# A Two-Helix Minibinder for a PIN Domain Protein

The target, a PIN domain-containing protein from the Terrabacteria group, has this sequence: MIRAFIDASVLFAASYSSTGASREIIRQALRGNVTLVTSKLVFEETTENLSTKAPEALASLKQFLGTVPFELVRPTKRQVLQVASYTALKDAPIVAAAKRAEVDYLVSLDRHHLVSVPEVAQRSGLKIILPKELLEEIRRQTGND

The starting design, a minibinder of 63 residues, has this sequence: SLEEIARIFERVQDFIYDVFMYSYRNDREISGEAKRRFKEILRGFLALEERFEEILRRYDRRQ

This is the structural model for those sequences.
């Protein structure tokens, strides 16, 4: 089964909108077609962002926390610092968490700092993709390839 | 002792991590130049830490 790390951008988008690729990833996890991995820091940042920008969506986030069997990972200080040497500082904790969890994919909506940055993917060893790309991979693995 | 030096590396790592967390939490307030200089210091520390770990591995093989 695909193990995919989702960051705060994806969890925010999934909470904010009942449509779109990020929400569909949540539905796929509930169907048992993907294992979602994340960290306590991602939940905290998503909660803070929703509280400020879209408090009405907090109910959806709480529902996901109660129903989706998230795998939680916490990288060590050393792991975060090692990653910080080659990422934007703000991205180091999520890249370190995904790397420690040995996920198949790191999923993010951050095209500027993560998805379209080959150095981060190369140095971390992570496949960093958009939510819609994860859905395509889930369809491929649950159907005929 | 090598154990005392290792504990000093841990304390330095903890300090660097605290500086990192400050930069992380205050990302918009920290200049790009300051972030770049922090990353230079971070890379230097990681390189030094790796060399010390190599010394420890050689010492352990001799024990």
């Amino acid at each position: 089964m695909i193990r995919a790390f989702i960051d705060a951008s994806v969890l925010f988008a999934a909470s904010y909108s009942s449509t779109g690729a990020s929400r569909e990833i949540i539905r796929q996890a509930l169907r048992g077609n993907v294992t979602l991995v994340t960290s306590k820091l991602v939940f905290e940042e998503t909660t803070e962002n929703l509280s400020t920008k879209a408090p009405e969506a907090l109910a959806s986030l709480k529902q996901f926390l109660g129903t989706v069997p998230f795998e939680l990972v916490r990288p060590t200080k050393r792991q975060v610092l090692q990653v910080a040497s080659y990422t934007a500082l703000k991205d180091a904790p999520i890249v370190a968490a995904a790397k420690r969890a040995e996920v198949d994919y790191l999923v993010s909506l951050d095209r500027h700092h993560l998805v379209s940055v080959p150095e981060v993917a190369q140095r971390s060893g992570l496949k960093i993709i958009l939510p819609k790309e994860l859905l395509e991979e889930i369809r491929r693995q649950t159907g005929n390839d | 002792s090598l154990e005392e030096i290792a504990r000093i590396f841990e304390r330095v790592q903890d300090f660097i991590y605290d500086v990192f967390m400050y930069s992380y939490r205050n990302d918009r307030e920290i200049s790009g130049e300051a972030k770049r200089r922090f990353k230079e210091i971070l890379r230097g520390f990681l390189a030094l830490e790796e060399r010390f770990e190599e010394i420890l591995r050689r010492y352990d093989r001799r024990q």

The site on the target comprises the helical residues L41, E45, K77, R78, V80, L81, Q82, A84, S85, L89, K90, A92 and P93, together with T87 and A88 in a loop. It offers a nonpolar patch bordered by polar and charged groups, and both helices of the binder lie against it.

All structures here are models, and every gain, loss or preservation of binding is computed rather than measured. Each variant mutates the binder and is compared with the reference, the best design up to that point, which is initially the starting design.

## The surface around target L81 and L89

The first variant is I16Q+D27L+E49H. In the reference, I16 rests against target L81, D27 grazes target K90, and E49 forms a salt bridge with target R78. The combination is predicted to be strongly deleterious. No reliable bound arrangement emerges, so the new contacts are unknown. A polar glutamine may suit the leucine surface poorly, but the three mutations cannot be judged separately.

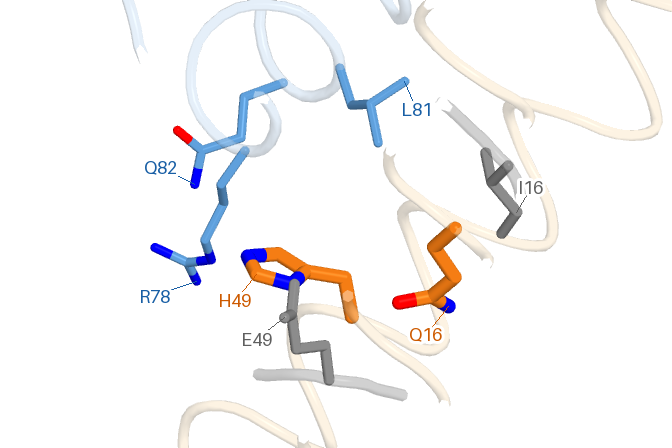
E49H and I16Q, overlaid on the reference pose near target R78, L81 and Q82, with old side chains gray, new ones orange and target residues blue. Each close-up shows one of several predicted models, with close polar atoms joined by dashes; the text counts only contacts that most of the models share.

K35Y replaces a helix 2 lysine that lies against target L89. It is predicted to destabilize the complex. The tyrosine touches target A88 and L89 and hydrogen bonds to the backbone of A84, T87 and L89. However, binder F38 and K39 lose L89, and F20 loses target L81. The ring seems to gain its contacts by disturbing those of its neighbors.

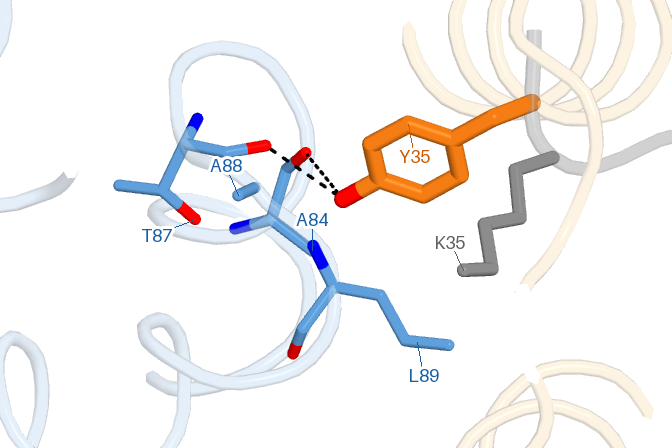
K35Y beside target A84, T87, A88 and L89.

L42A shortens a side chain that spans target L81, A84 and S85. This mutation is expected to reduce affinity sharply, and the model no longer places the binder with confidence. Alanine favors helices but has only a methyl group, so the likely cause is a gap in the nonpolar packing.

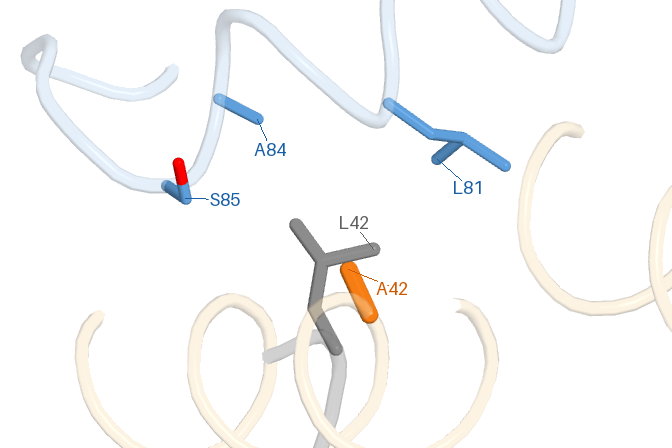
L42A with target L81, A84 and S85.

## The aromatic face of helix 1

Y24K removes a ring that contacts target L41, E45, K90 and P93 and whose hydroxyl hydrogen bonds to E45. The variant is inferior by the score. The lysine forms a salt bridge with E45 and still meets K90 and P93, but it misses L41. Binder K35 also loses target L89, and K39 its packing against target S85. An ion pair apparently cannot replace a ring that combines broad packing with a polar tip.

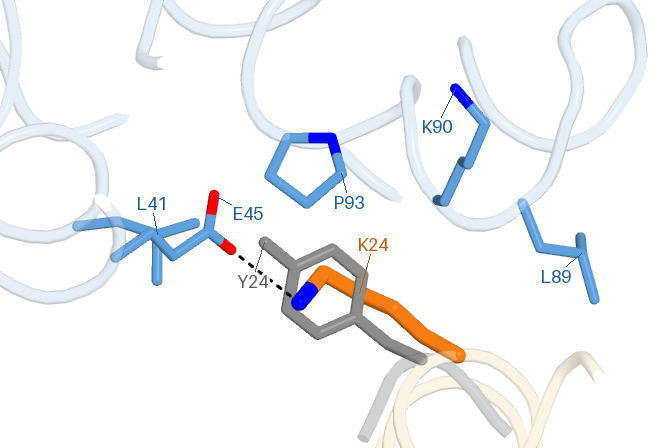
Y24K among target L41, E45, L89, K90 and P93.

Q13R+Y17R+R43E alters both helices. Q13 originally touches target R78, Y17 covers target K77, V80 and L81, and R43 hydrogen bonds to the backbone of target S85. The set is predicted to be very harmful, and its binding geometry is unresolved. Placing arginines near the positive K77 and R78 may cause repulsion, although losing the tyrosine ring or the backbone bond could also contribute.

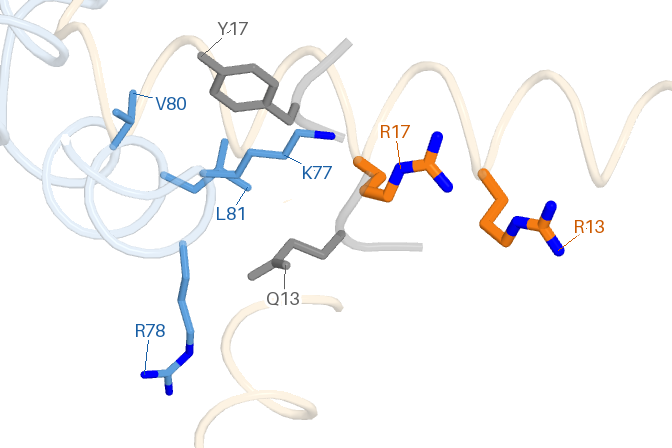
Y17R and Q13R, superimposed on the reference pose, with target K77, R78, V80 and L81.

F20W+Y24W+L46N involves F20, which sits amid target V80, L81, A84, L89, A92 and P93. It also changes Y24, the partner of target E45, and L46, which leans on target Q82. A large destabilization is predicted. The new residues hydrogen bond to the target backbone, W20 at L89, W24 at K90 and N46 at L81. Yet W20 misses A84, and W24 gives up E45 and P93. The added bonds probably fail to compensate for a poorer fit of shape.

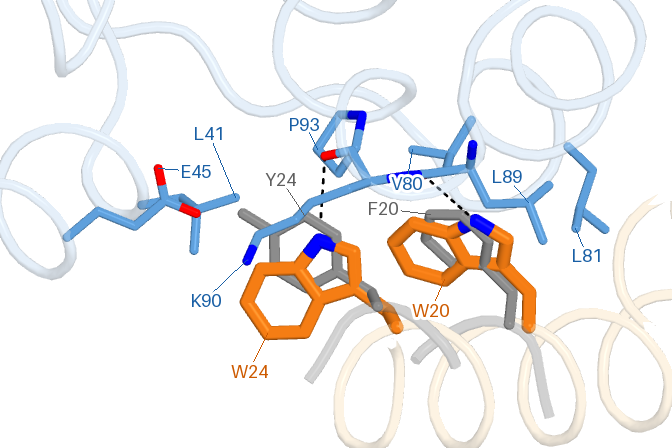
F20W and Y24W against target L41, E45, V80, L81, L89, K90 and P93.

## The nonpolar patch and its borders

F38I exchanges a helix 2 phenylalanine, whose target partner is L89, for another hydrophobic residue. The exchange is predicted to be highly deleterious. Isoleucine still reaches L89, but binder K39 and L42 no longer pack against target S85. These small shifts do not fully explain so large an effect. The ring may help position helix 2 in a way that a shorter, β-branched side chain cannot.

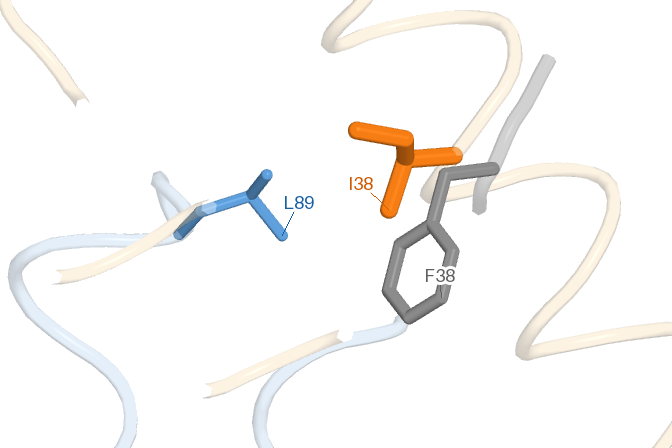
F38I next to target L89.

Y17W+F20A+K39V changes the two rings lying over target V80 and L81, along with K39, which contacts target S85 and L89 and hydrogen bonds to the backbone of T87. Affinity is expected to fall greatly. W17 misses L81, A20 only brushes L89, and V39 keeps just S85. Binder Q13, M21 and S23 pick up target L81, L41 and L89, respectively, suggesting that helix 1 resettles. Emptying the space filled by F20 is a plausible cause, though it is not tested alone.

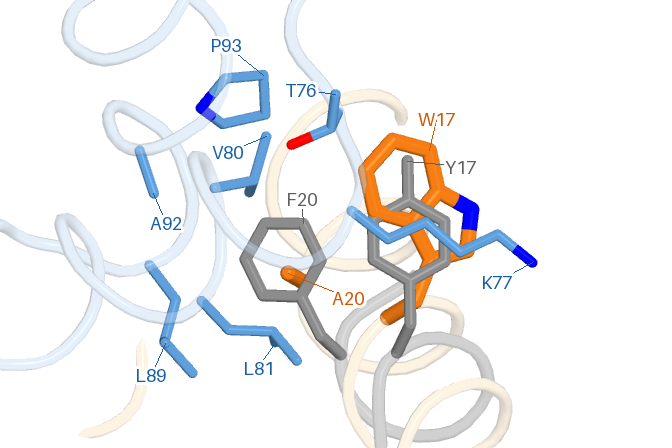
F20A and Y17W with target T76, K77, V80, L81, L89, A92 and P93.

In D14E+Y17M+E50D, the original D14 pairs with target K77, Y17 covers target K77, V80 and L81, and E50 has no lasting partner. The variant is far inferior by the score. E14 preserves the salt bridge and D50 adds one with target R78, but M17 does not reach V80, and binder Y24 loses its packing against target E45. Extra charge pairing seems unable to offset the loss of a broad aromatic surface.

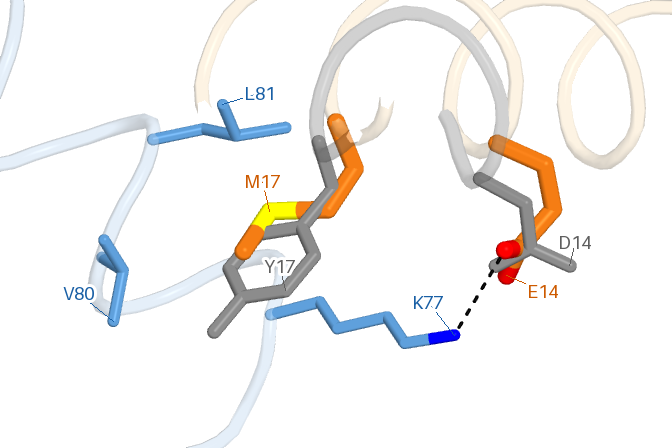
Y17M and D14E near target K77, V80 and L81.

## Charged side chains of the binder

R43A+E50R+E53K affects the bond from R43 to the backbone of target S85, the unengaged E50, and the salt bridge from E53 to target R78. It is predicted to be harmful. Neither A43 nor R50 holds a target contact, K53 puts positive charge close to R78, and binder L42 loses S85. Repulsion and the missing backbone bond are both reasonable explanations.

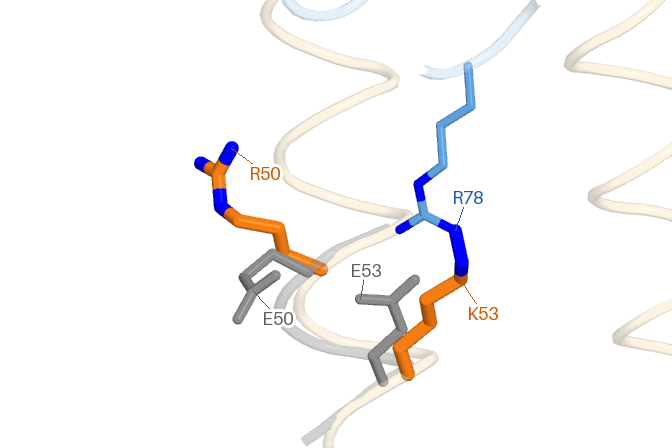
E53K and E50R in the vicinity of target R78.

E49Q converts a glutamate that packs and pairs with target R78 into its neutral amide. The mutation is predicted to be beneficial, and this variant becomes the reference. Q49 makes only glancing contact with R78, so the contacts do not explain the gain. Since binder E53 already pairs with that arginine, a second carboxylate may not repay the cost of shedding its bound water.

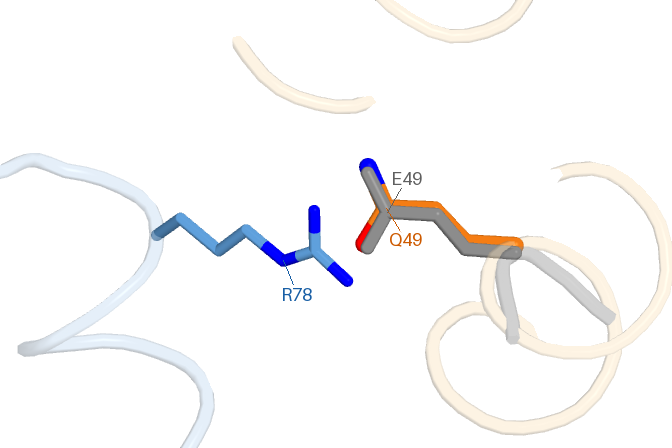
E49Q beside target R78.

R11A+R28D+R58A, made on the E49Q background, replaces three arginines that have no persistent contact with the target. It is expected to reduce affinity. The replacements do not engage the target either, leaving no direct explanation at the interface. A change in the binder's overall charge or helical stability is possible.

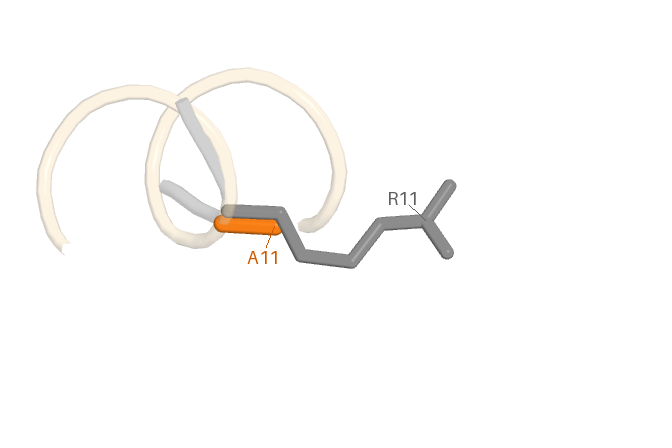
R11A, with no target residue close enough to be drawn.

## The flanks of the interface

Y24F+D27Y+E50L removes the hydroxyl through which Y24 bonds to target E45. It also replaces D27, which has no stable partner in this reference, and E50, which skims target R78. The variant is predicted to destabilize the complex severely. F24 keeps target L41, K90 and P93 but loses E45, while Y27 meets K90 and L50 engages nothing. The missing hydrogen bond may matter, although the other mutations could share responsibility.

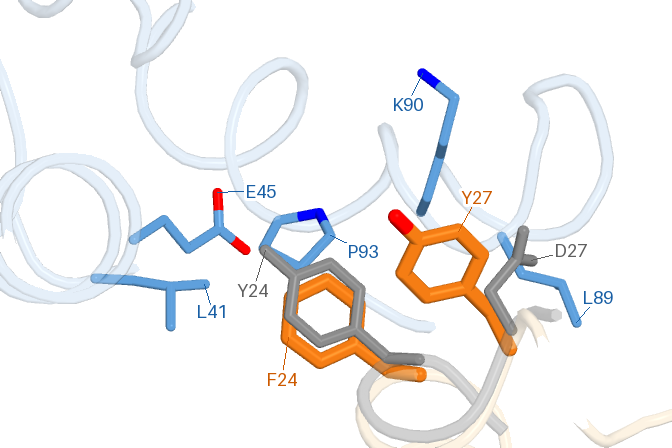
Y24F and D27Y with target L41, E45, L89, K90 and P93.

R43Y+L46M+E53I changes the helix 2 residues that contact target S85, Q82 and R78, respectively. The prediction is strongly deleterious, with no dependable model of the complex. Isoleucine cannot form the salt bridge of E53, and tyrosine may not reproduce the backbone bond of R43, so the binder probably loses polar anchoring along this helix.

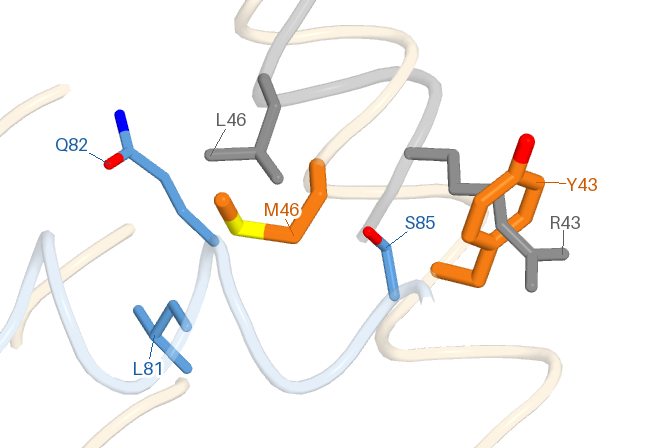
L46M and R43Y near target L81, Q82 and S85.

I16L+S23I+D27N lies entirely in helix 1, where I16 contacts target L81, S23 barely reaches target L89, and D27 is unengaged. The set is predicted to stabilize the complex and is carried forward with E49Q as the new reference. I23 now sits against L89, while L16 touches L81 only lightly and N27 grazes target K90. Better coverage of L89 is an attractive explanation, but the benefit can be assigned only to the group.

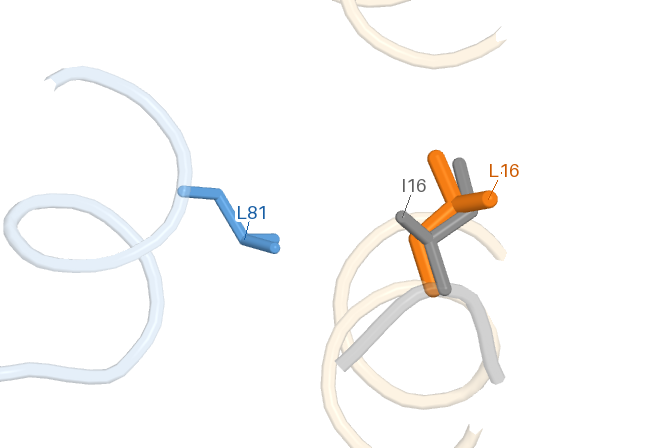
I16L alongside target L81.

## Contacts from target R78 to K90

F20P+R43N+Q49D replaces the ring at the center of the nonpolar patch, the arginine bonded to target S85, and the glutamine at the edge of target R78. A large drop in affinity is expected. P20 only skims the patch and N43 barely meets S85, although D49 forms a salt bridge with R78. Binder Y24 and K35 lose target K90 and L89, respectively, while Q13 and L16 settle against target L81. Proline lacks both the ring's bulk and a backbone NH, so it probably underfills the site and distorts helix 1.

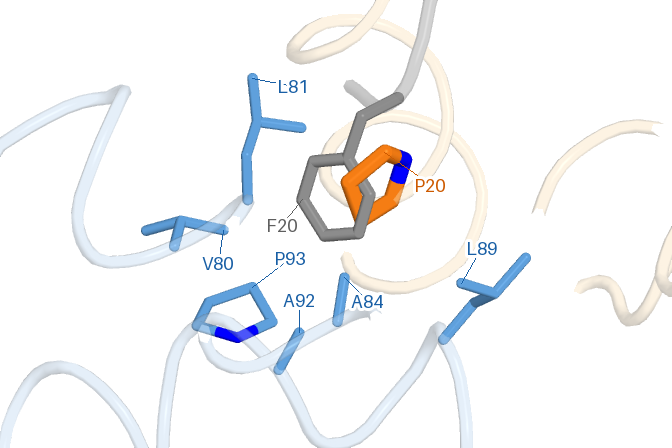
F20P facing target V80, L81, A84, L89, A92 and P93.

E53D shortens the side chain that forms a salt bridge with target R78. It is predicted to be neutral, and the reference keeps E53. Aspartate maintains the bridge, and binder Q49 gains a hydrogen bond to R78. The long, flexible arginine can presumably accommodate either acid.

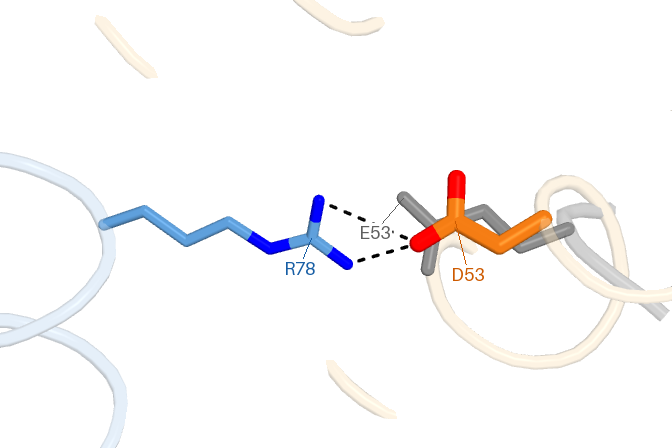
E53D with target R78.

D14G+N27M+K39F alters the salt bridge from D14 to target K77, the light contact of N27 with target K90, and the packing and hydrogen bonding of K39 at target S85, T87 and L89. The variant is predicted to be very harmful. G14 scarcely touches K77, M27 contacts L89 and K90, and F39 meets target A84 and L89 without bonding to T87. Binder K35 and F38 lose L89, and L42 loses A84. The new hydrophobic groups may crowd out existing contacts, while glycine removes an ion pair and may loosen the helix.

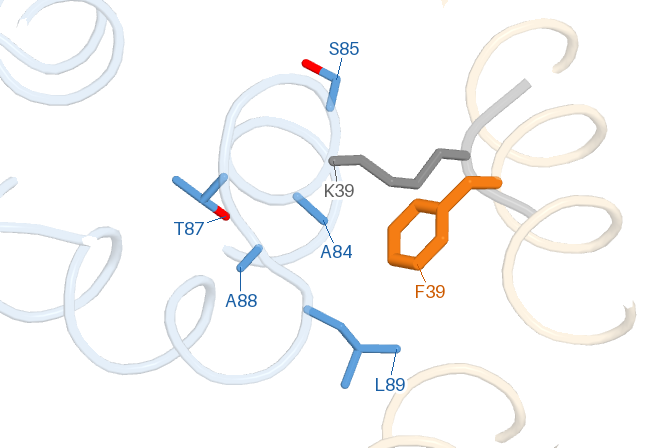
K39F among target A84, S85, T87, A88 and L89.

## The interface as a whole

The best design overall is I16L+S23I+D27N+E49Q. It is predicted to be far superior to the starting design, and its interface is modelled with confidence.

Its sequence is: SLEEIARIFERVQDFLYDVFMYIYRNNREISGEAKRRFKEILRGFLALQERFEEILRRYDRRQ

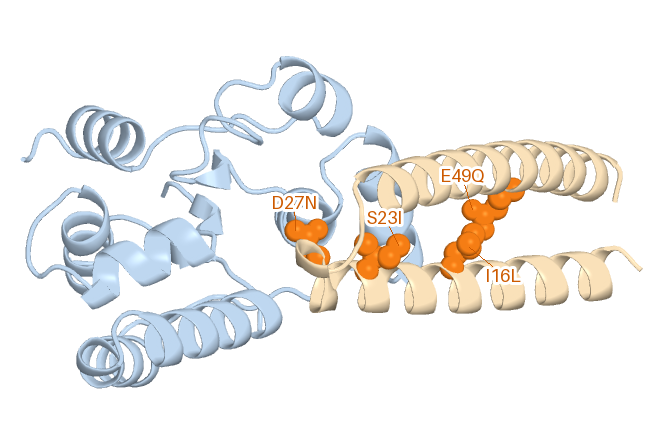
The whole final complex, with the target pale blue, the binder pale orange and the side chains that differ from the start as orange spheres.

The predictions favor a binder that covers the target's nonpolar patch with closely fitting side chains. Single mutations support leucine at binder position 42, against target L81, A84 and S85, and phenylalanine at 38, against target L89. They also support tyrosine at 24, where it spans target L41, K90 and P93 and bonds to E45. Binder Y17 and F20 appear to carry much of the remaining packing, and I23 extends it, but these positions are tested only in combinations.

Around the patch, the favored design offers acids at binder positions 14 and 53 to target K77 and R78. Either acid serves at 53, and neutral glutamine is preferred to glutamate at 49. Binder K39 and R43 reach the target backbone at T87 and S85, while K35 lies along L89.

The predictions disfavor shrinking the central hydrophobic residues and adding a bulky ring at 35. Less certainly, they argue against tryptophan or proline at 20, positive charge facing target K77 and R78, and stripping arginines from the binder's surface. Added hydrogen bonds and salt bridges repeatedly accompany lower predicted affinity when they come at the expense of existing packing.